# Substitutions in a nanobody against ClpS

The target, a protein containing the core domain of the adaptor ClpS: MTVKVANKVETSSTVFQPKKYNVVFHNDNKTTMEFVMQLLVYIYDYDASSAYNTMMEVHERGAKIVGSYTKEIAESKQSKSVQLAINNGYPDFKVTVEES

The starting nanobody: EVQLLESGGGEVQPGGSLRLSCAASGFTRPILYMSWYRQAPGKQREWVSTISIFGSSKYAESVKGRFTISRDNAKNTLYLQMSSLRAEDTAVYYCAALEFGEIFTLELGAEDFKYWGQGTLVTVKP

Predicted complex (target, then binder):
Amino acid sequence: MTVKVANKVETSSTVFQPKKYNVVFHNDNKTTMEFVMQLLVYIYDYDASSAYNTMMEVHERGAKIVGSYTKEIAESKQSKSVQLAINNGYPDFKVTVEES
Amino acid sequence: EVQLLESGGGEVQPGGSLRLSCAASGFTRPILYMSWYRQAPGKQREWVSTISIFGSSKYAESVKGRFTISRDNAKNTLYLQMSSLRAEDTAVYYCAALEFGEIFTLELGAEDFKYWGQGTLVTVKP
């Protein structure tokens, strides 16, 4: 198929590598450890051990990158995290998306 | 298969003590919350106590200061140390568990727990 050669070259060699965006959790004094871990497991697919370590880093260091995704996925996960936090009584819990 | 198996129930005099256990098996994810509920004959099931995987615990007002919940995460076993027992503590005690990622709610109620044991009877003699 003669057309497929042009399409393959366009898709494989000239397309930007996808930019990655970091989703960052920020510490606050009111959001519980259990809620943060539940977000990490539920939205970010962490196992319990990784969720605990990441939650402790957010607490101890003030902020932590919890995942790196394409822009659309990072923004979707950030929005879902914030909405769950609001709905569970943590409206000040801060999640940002930052170009890596 | 997921199983919760309670043990440690029995008869006790008022003011006495008992320790309940609940062995959990077959879970593929860590158990975020484990709870004790109880049901006296002819009454609705009531919440007793809940403990998180981190050891953070809450108690019903009727048992505060008398009951201590604990868990051993390595063994996936839940405990309830009951002391200063009273006749109104007579009930079947049930273990319940909620895995990570199953439910996101503002408050946990009995309907949020997917897995339940068959219960162990505690009788406090009058």

The site is a helical surface of the target, where hydrophobic residues such as Phe35, Met37, Val41 and Leu84 mix with Glu34, Gln38, Tyr42 and Lys80. Numbering runs sequentially along each chain, and residues belong to the nanobody unless assigned to the target.

All structures and binding changes here are computed predictions, not experimental observations. Each trial modifies the reference, the best design so far. At first this is the starting nanobody, which has no reliable placement on the target, so its contacts are unknown.

## Trial 1

What does histidine in place of Tyr33 do in CDR1, the first binding loop?

Predicted affinity decreases. Neither design has a dependable pose, so contacts cannot explain why.

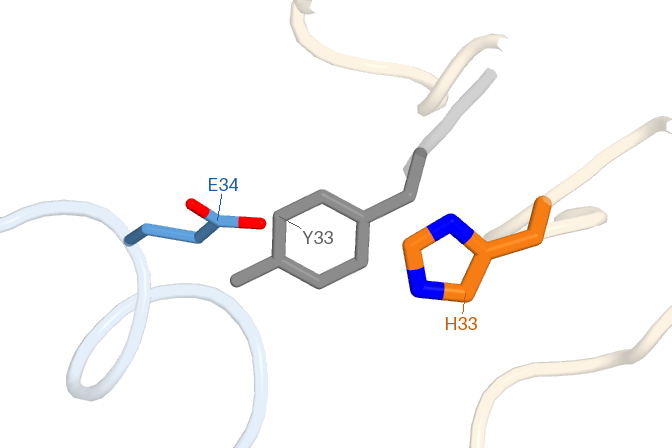
Histidine (orange) in place of Tyr33 (gray), with target Glu34 (blue). Dashes in these pictures mark polar contacts in a single prediction; the discussion ignores those that don't recur across predictions.

## Trial 2

What about glycine in place of Tyr33, with glutamine in place of Phe54 in CDR2?

The variant is predicted to bind worse, and its placement is uncertain. Losing either aromatic ring could be responsible.

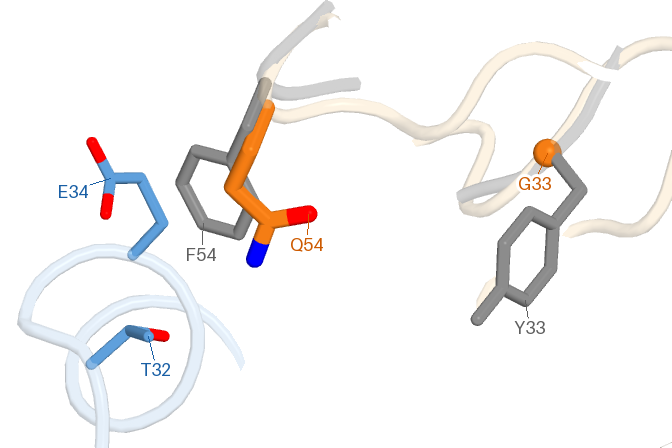
Gly33 and Gln54, with the earlier binder overlaid and target Thr32 and Glu34.

## Trial 3

How do isoleucine in place of Leu32 in CDR1 and asparagine in place of Ser52 in CDR2 fare?

Together they decrease predicted affinity. Both are chemically modest, and there is no trustworthy pose to suggest a cause.

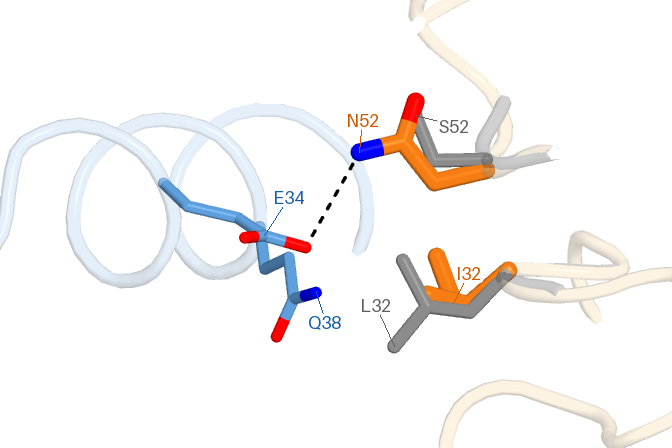
Ile32 and Asn52, with the earlier binder overlaid and target Glu34 and Gln38.

## Trial 4

What follows from tyrosine in place of Leu106 in CDR3?

Predicted affinity is about the same. The pose remains unresolved, and leucine stays.

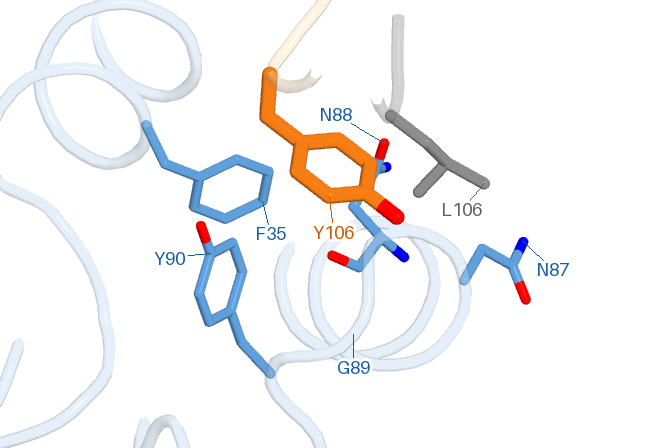
Tyr106, with the earlier binder overlaid and target Phe35, Asn88 and Tyr90.

## Trial 5

What happens with tyrosine in place of Phe54 and arginine in place of Gly101 in CDR3?

This pair is predicted to bind worse. The added hydroxyl or the bulky positive charge might be at fault, but no reliable contacts distinguish them.

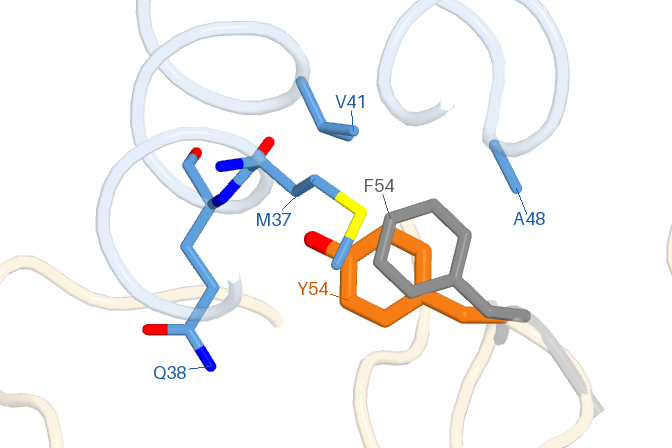
Tyr54, with the earlier binder overlaid and target Met37, Gln38, Val41 and Ala48.

## Trial 6

How about aspartate in place of Phe54, with isoleucine in place of Phe100 in CDR3?

Predicted affinity decreases. With the placement still unsettled, this trial alone cannot separate the two effects.

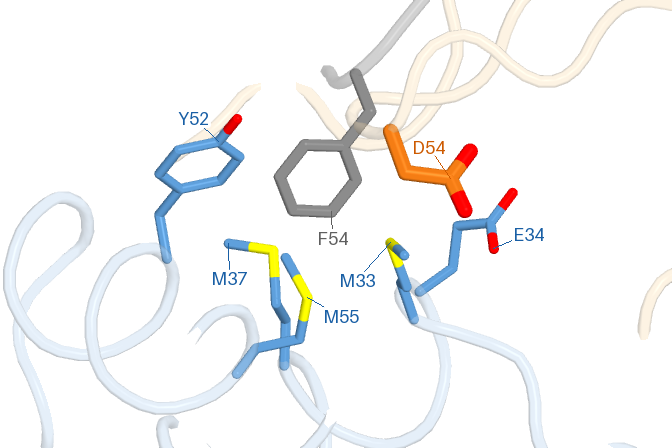
Aspartate in place of Phe54, with target Met33, Glu34 and Met37.

## Trial 7

What do serine in place of Phe54 and glycine in place of Phe100 do?

The design is predicted to bind worse, again without a clear pose. Removing so much hydrophobic surface is a possible cause.

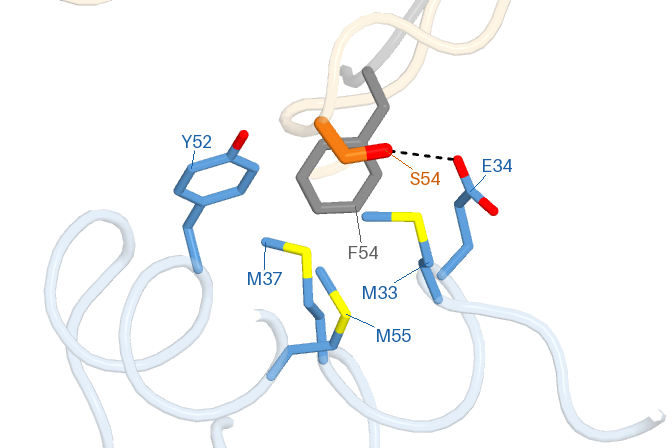
Serine in place of Phe54, with target Met33, Glu34 and Met37.

## Trial 8

What does isoleucine in place of Phe100 do alone?

Predicted affinity increases, and this design becomes the reference. A credible pose emerges, with Ile100 against target Met37 and Val41, where a compact, branched side chain may fit better than a ring. Trial 6 differs from this design only by Asp54, which points to aspartate as the liability there.

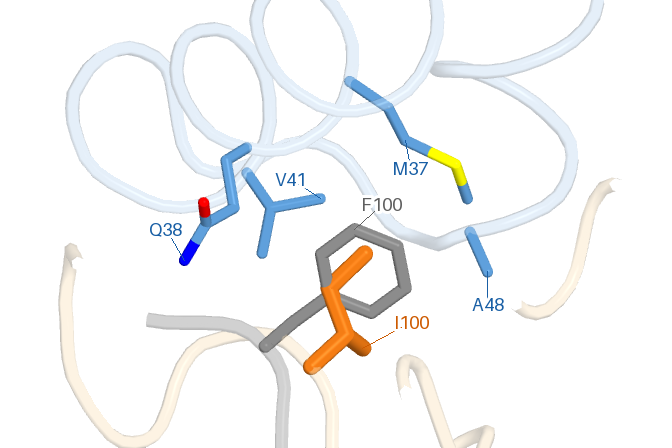
Isoleucine in place of Phe100, with target Met37, Gln38, Val41 and Ala48.

## Trial 9

Gly101 grazes target Val41 and Tyr42, while Phe104, also in CDR3, lies against target Phe35, Gln38, Leu39, Tyr42 and Leu84. What comes of isoleucine in place of Gly101 and leucine in place of Phe104?

The variant is predicted to bind worse and can no longer be placed reliably. Leucine may cover the broad patch less well, or the loop may need glycine's flexibility.

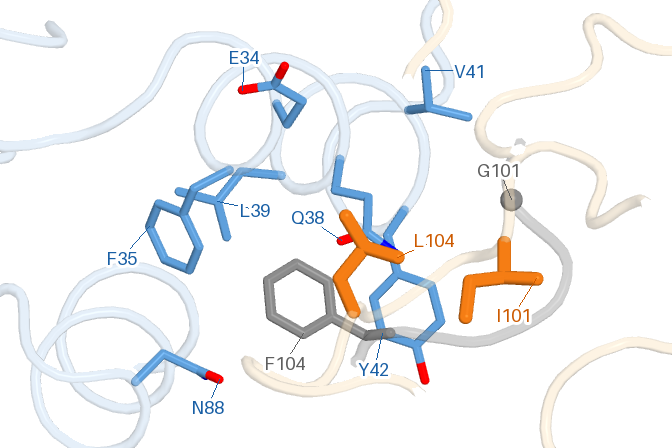
Ile101 and Leu104 laid onto the earlier pose, with target Phe35, Gln38, Leu39, Val41 and Tyr42.

## Trial 10

Ser52 touches target Glu34 and hydrogen-bonds to it. What is the effect of aspartate in place of Ser52?

Predicted affinity decreases sharply, and the pose becomes uncertain. The likely reason is that a hydrogen-bond donor gives way to a negative charge facing another negative charge.

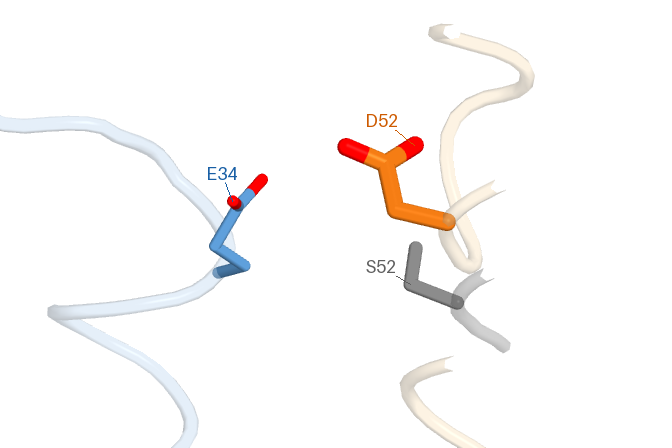
Aspartate in place of Ser52, with target Glu34.

## Trial 11

Leu32 rests on target Gln38, and Leu106 on target Asn88 and Tyr90. How do tyrosine in place of Leu32 and phenylalanine in place of Leu106 fare?

The design is predicted to bind about as well, so the reference stands. Tyr32 adds hydrogen bonds to target Glu34 and Gln38, but Phe106 only brushes that glutamate. The pose shifts, bringing Pro30 and Phe54 onto target Val41 while other contacts lapse. Gains and losses may cancel.

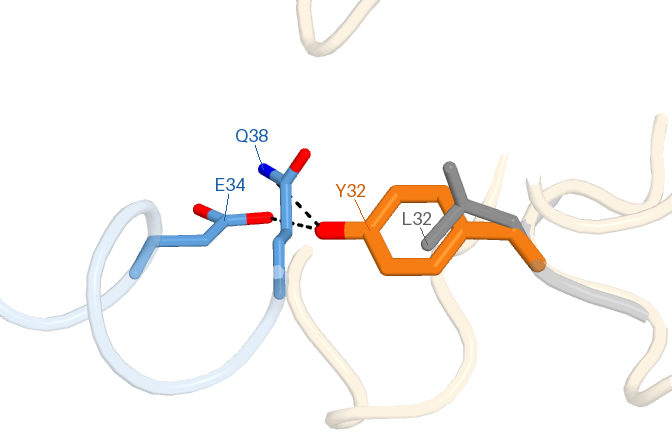
Tyr32, with the earlier binder overlaid and target Glu34 and Gln38.

## Trial 12

Leu32 contacts target Gln38, while Ser56 in CDR2 scarcely reaches target Glu34. What about alanine in place of Leu32 and tyrosine in place of Ser56?

Predicted affinity increases greatly, and both substitutions enter the reference. Tyr56 lies against target Glu34 and Met37, while Ala32 keeps only a light touch on target Gln38. In the shifted pose, Tyr33 hydrogen-bonds to that glutamine, Phe54 leaves target Met33 and gains contact with target Gln38, and Pro30 moves from target Ala48 to Val41. The new ring probably adds useful packing, and alanine may make room, but their shares are not separated here.

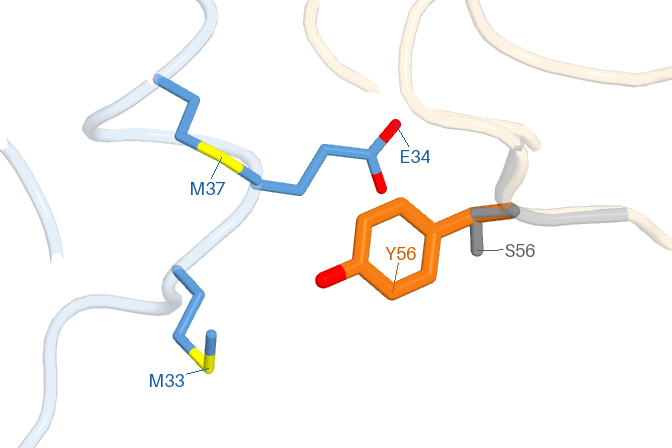
Tyr56, with the earlier binder overlaid and target Met33, Glu34 and Met37.

## Trial 13

Tyr56 covers target Glu34 and Met37, and Ile100 now meets target Val41 and Tyr42. What follows from arginine in place of Tyr56 and leucine in place of Ile100?

The variant is predicted to bind far worse. Arg56 forms a salt bridge with target Glu34 but loses the methionine contact, and Leu100 keeps the same partners. The charge pair may be a poor exchange for aromatic packing, or leucine's shape may fit less well.

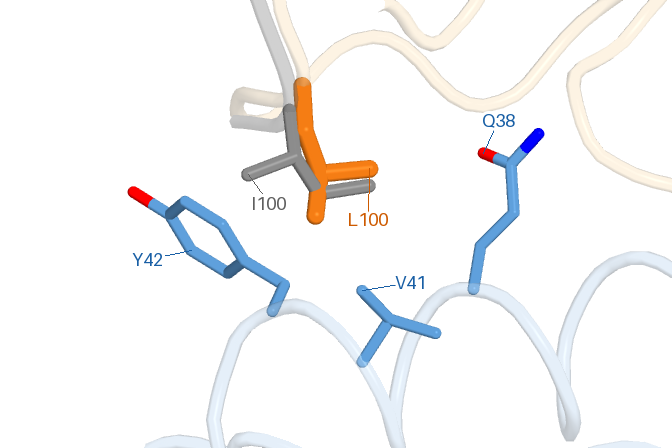
Leucine in place of Ile100, with target Gln38, Val41 and Tyr42.

## Trial 14

Tyr33 both leans on and hydrogen-bonds to target Gln38. What does leucine in place of Tyr33 do?

It causes a large decrease in predicted affinity. Leu33 makes no lasting target contact, presumably because it lacks tyrosine's reach and hydroxyl.

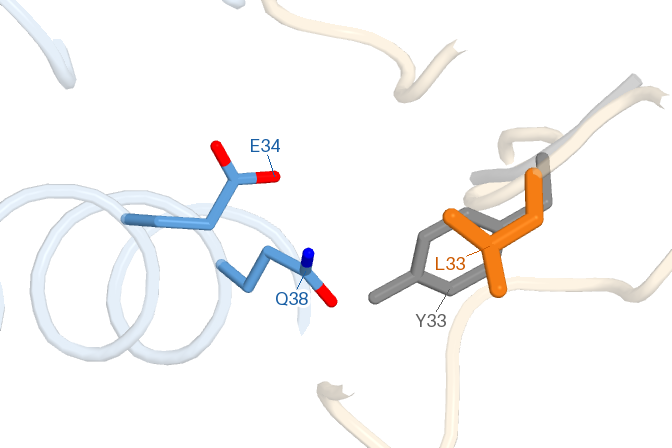
Leucine in place of Tyr33, with target Glu34 and Gln38.

## Trial 15

Neither Ile53 nor Ser57 in CDR2 touches the target consistently. What happens with leucine in place of Ile53 and threonine in place of Ser57?

The design is predicted to bind better and becomes the reference. Leu53 reaches target Val41, and Arg29 in CDR1 gains a hydrogen bond to the backbone of target Tyr42. Leucine's different branching may improve the fit, though Thr57, which has no steady contact, could help by shaping the loop.

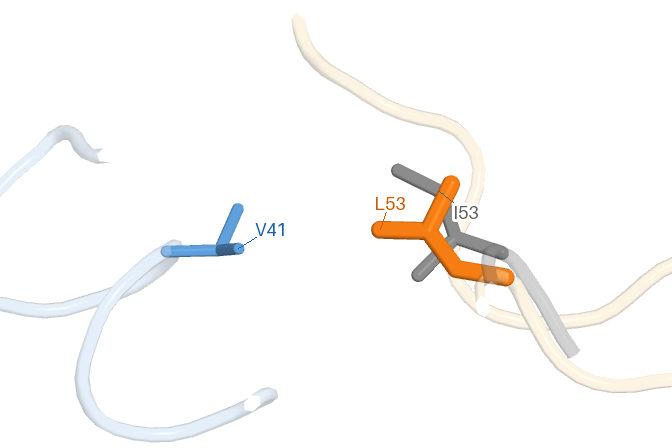
Leucine in place of Ile53, with target Val41.

## Trial 16

In this reference, Tyr56 lies against target Glu34. What is the effect of serine in place of Tyr56?

Predicted affinity decreases steeply. Ser56 hardly reaches the glutamate, Arg29 loses its hydrogen bond, and Pro30 and Leu53 leave target Val41. New contacts from Phe54 to target Glu34 and Phe104 to target Tyr42 do not compensate. This reversal isolates the value of Tyr56, which seems to steady the wider interface.

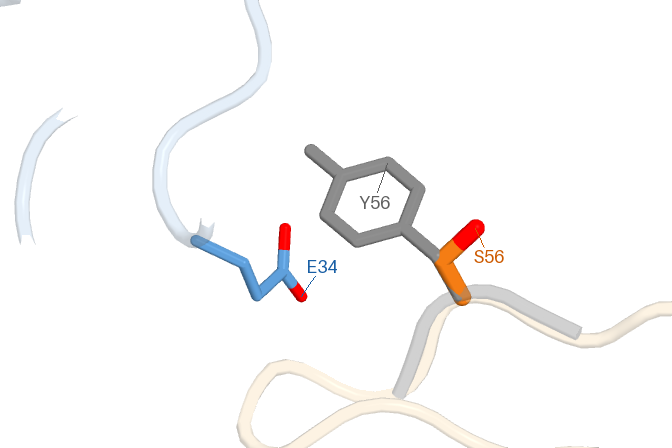
Ser56, with the earlier binder overlaid and target Glu34.

## Trial 17

Tyr33 retains its packing and hydrogen bond with target Gln38, which Ile103 in CDR3 only skims. How do serine in place of Tyr33 and threonine in place of Ile103 fare?

The pair is predicted to bind far worse. Ser33 has no stable contact, Thr103 grazes target Gln38 and Asn88, and Glu102 loses a hydrogen bond to target Tyr42, although Phe104 gains contact there. Given trial 14, losing Tyr33 is a likely cause, but Thr103 may contribute.

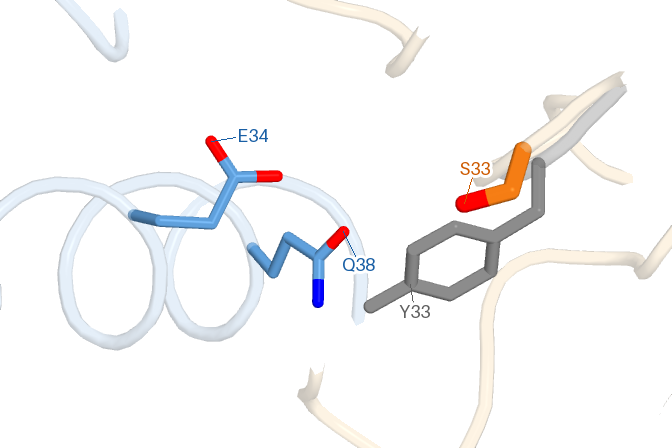
Serine in place of Tyr33, with target Glu34 and Gln38.

## The resulting design

The best design comes from trial 15: EVQLLESGGGEVQPGGSLRLSCAASGFTRPIAYMSWYRQAPGKQREWVSTISLFGYTKYAESVKGRFTISRDNAKNTLYLQMSSLRAEDTAVYYCAALEIGEIFTLELGAEDFKYWGQGTLVTVKP

It carries Ala32, Leu53, Tyr56, Thr57 and Ile100, has a confidently modelled interface, and is predicted to bind far better than the starting nanobody.

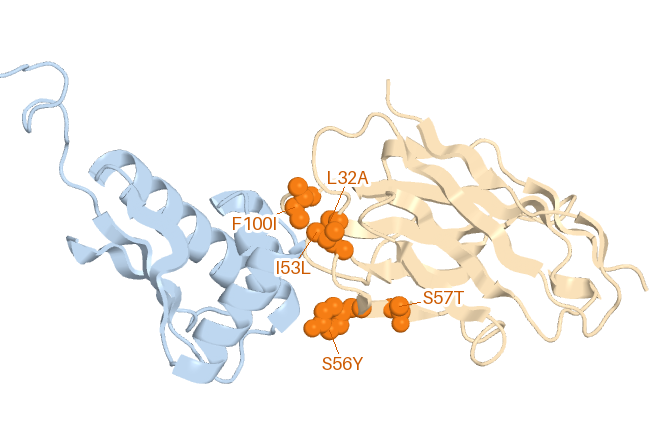
The whole final complex, with the target pale blue, the nanobody pale orange and the substituted side chains as orange spheres.

## What does this target want from a binder?

The predictions favor hydrophobic packing around target Val41, supplied by Pro30, Leu53, Phe54 and a branched Ile100. Phe104 covers a second patch at target Phe35, Leu39 and Leu84. Tyrosine is preferred at position 33, where it hydrogen-bonds to target Gln38, and at 56, where its ring meets target Glu34. A small hydrogen-bond donor at 52 suits that same glutamate. Arg29 and Glu102 hydrogen-bond to target Tyr42, and Glu102 forms a salt bridge with target Lys80, though neither position is varied here.

The predictions disfavor aspartate at 52 or 54 and shorter side chains at 33 or 56. Extra hydrogen bonds or a salt bridge do not guarantee higher predicted affinity when packing is given up alongside them.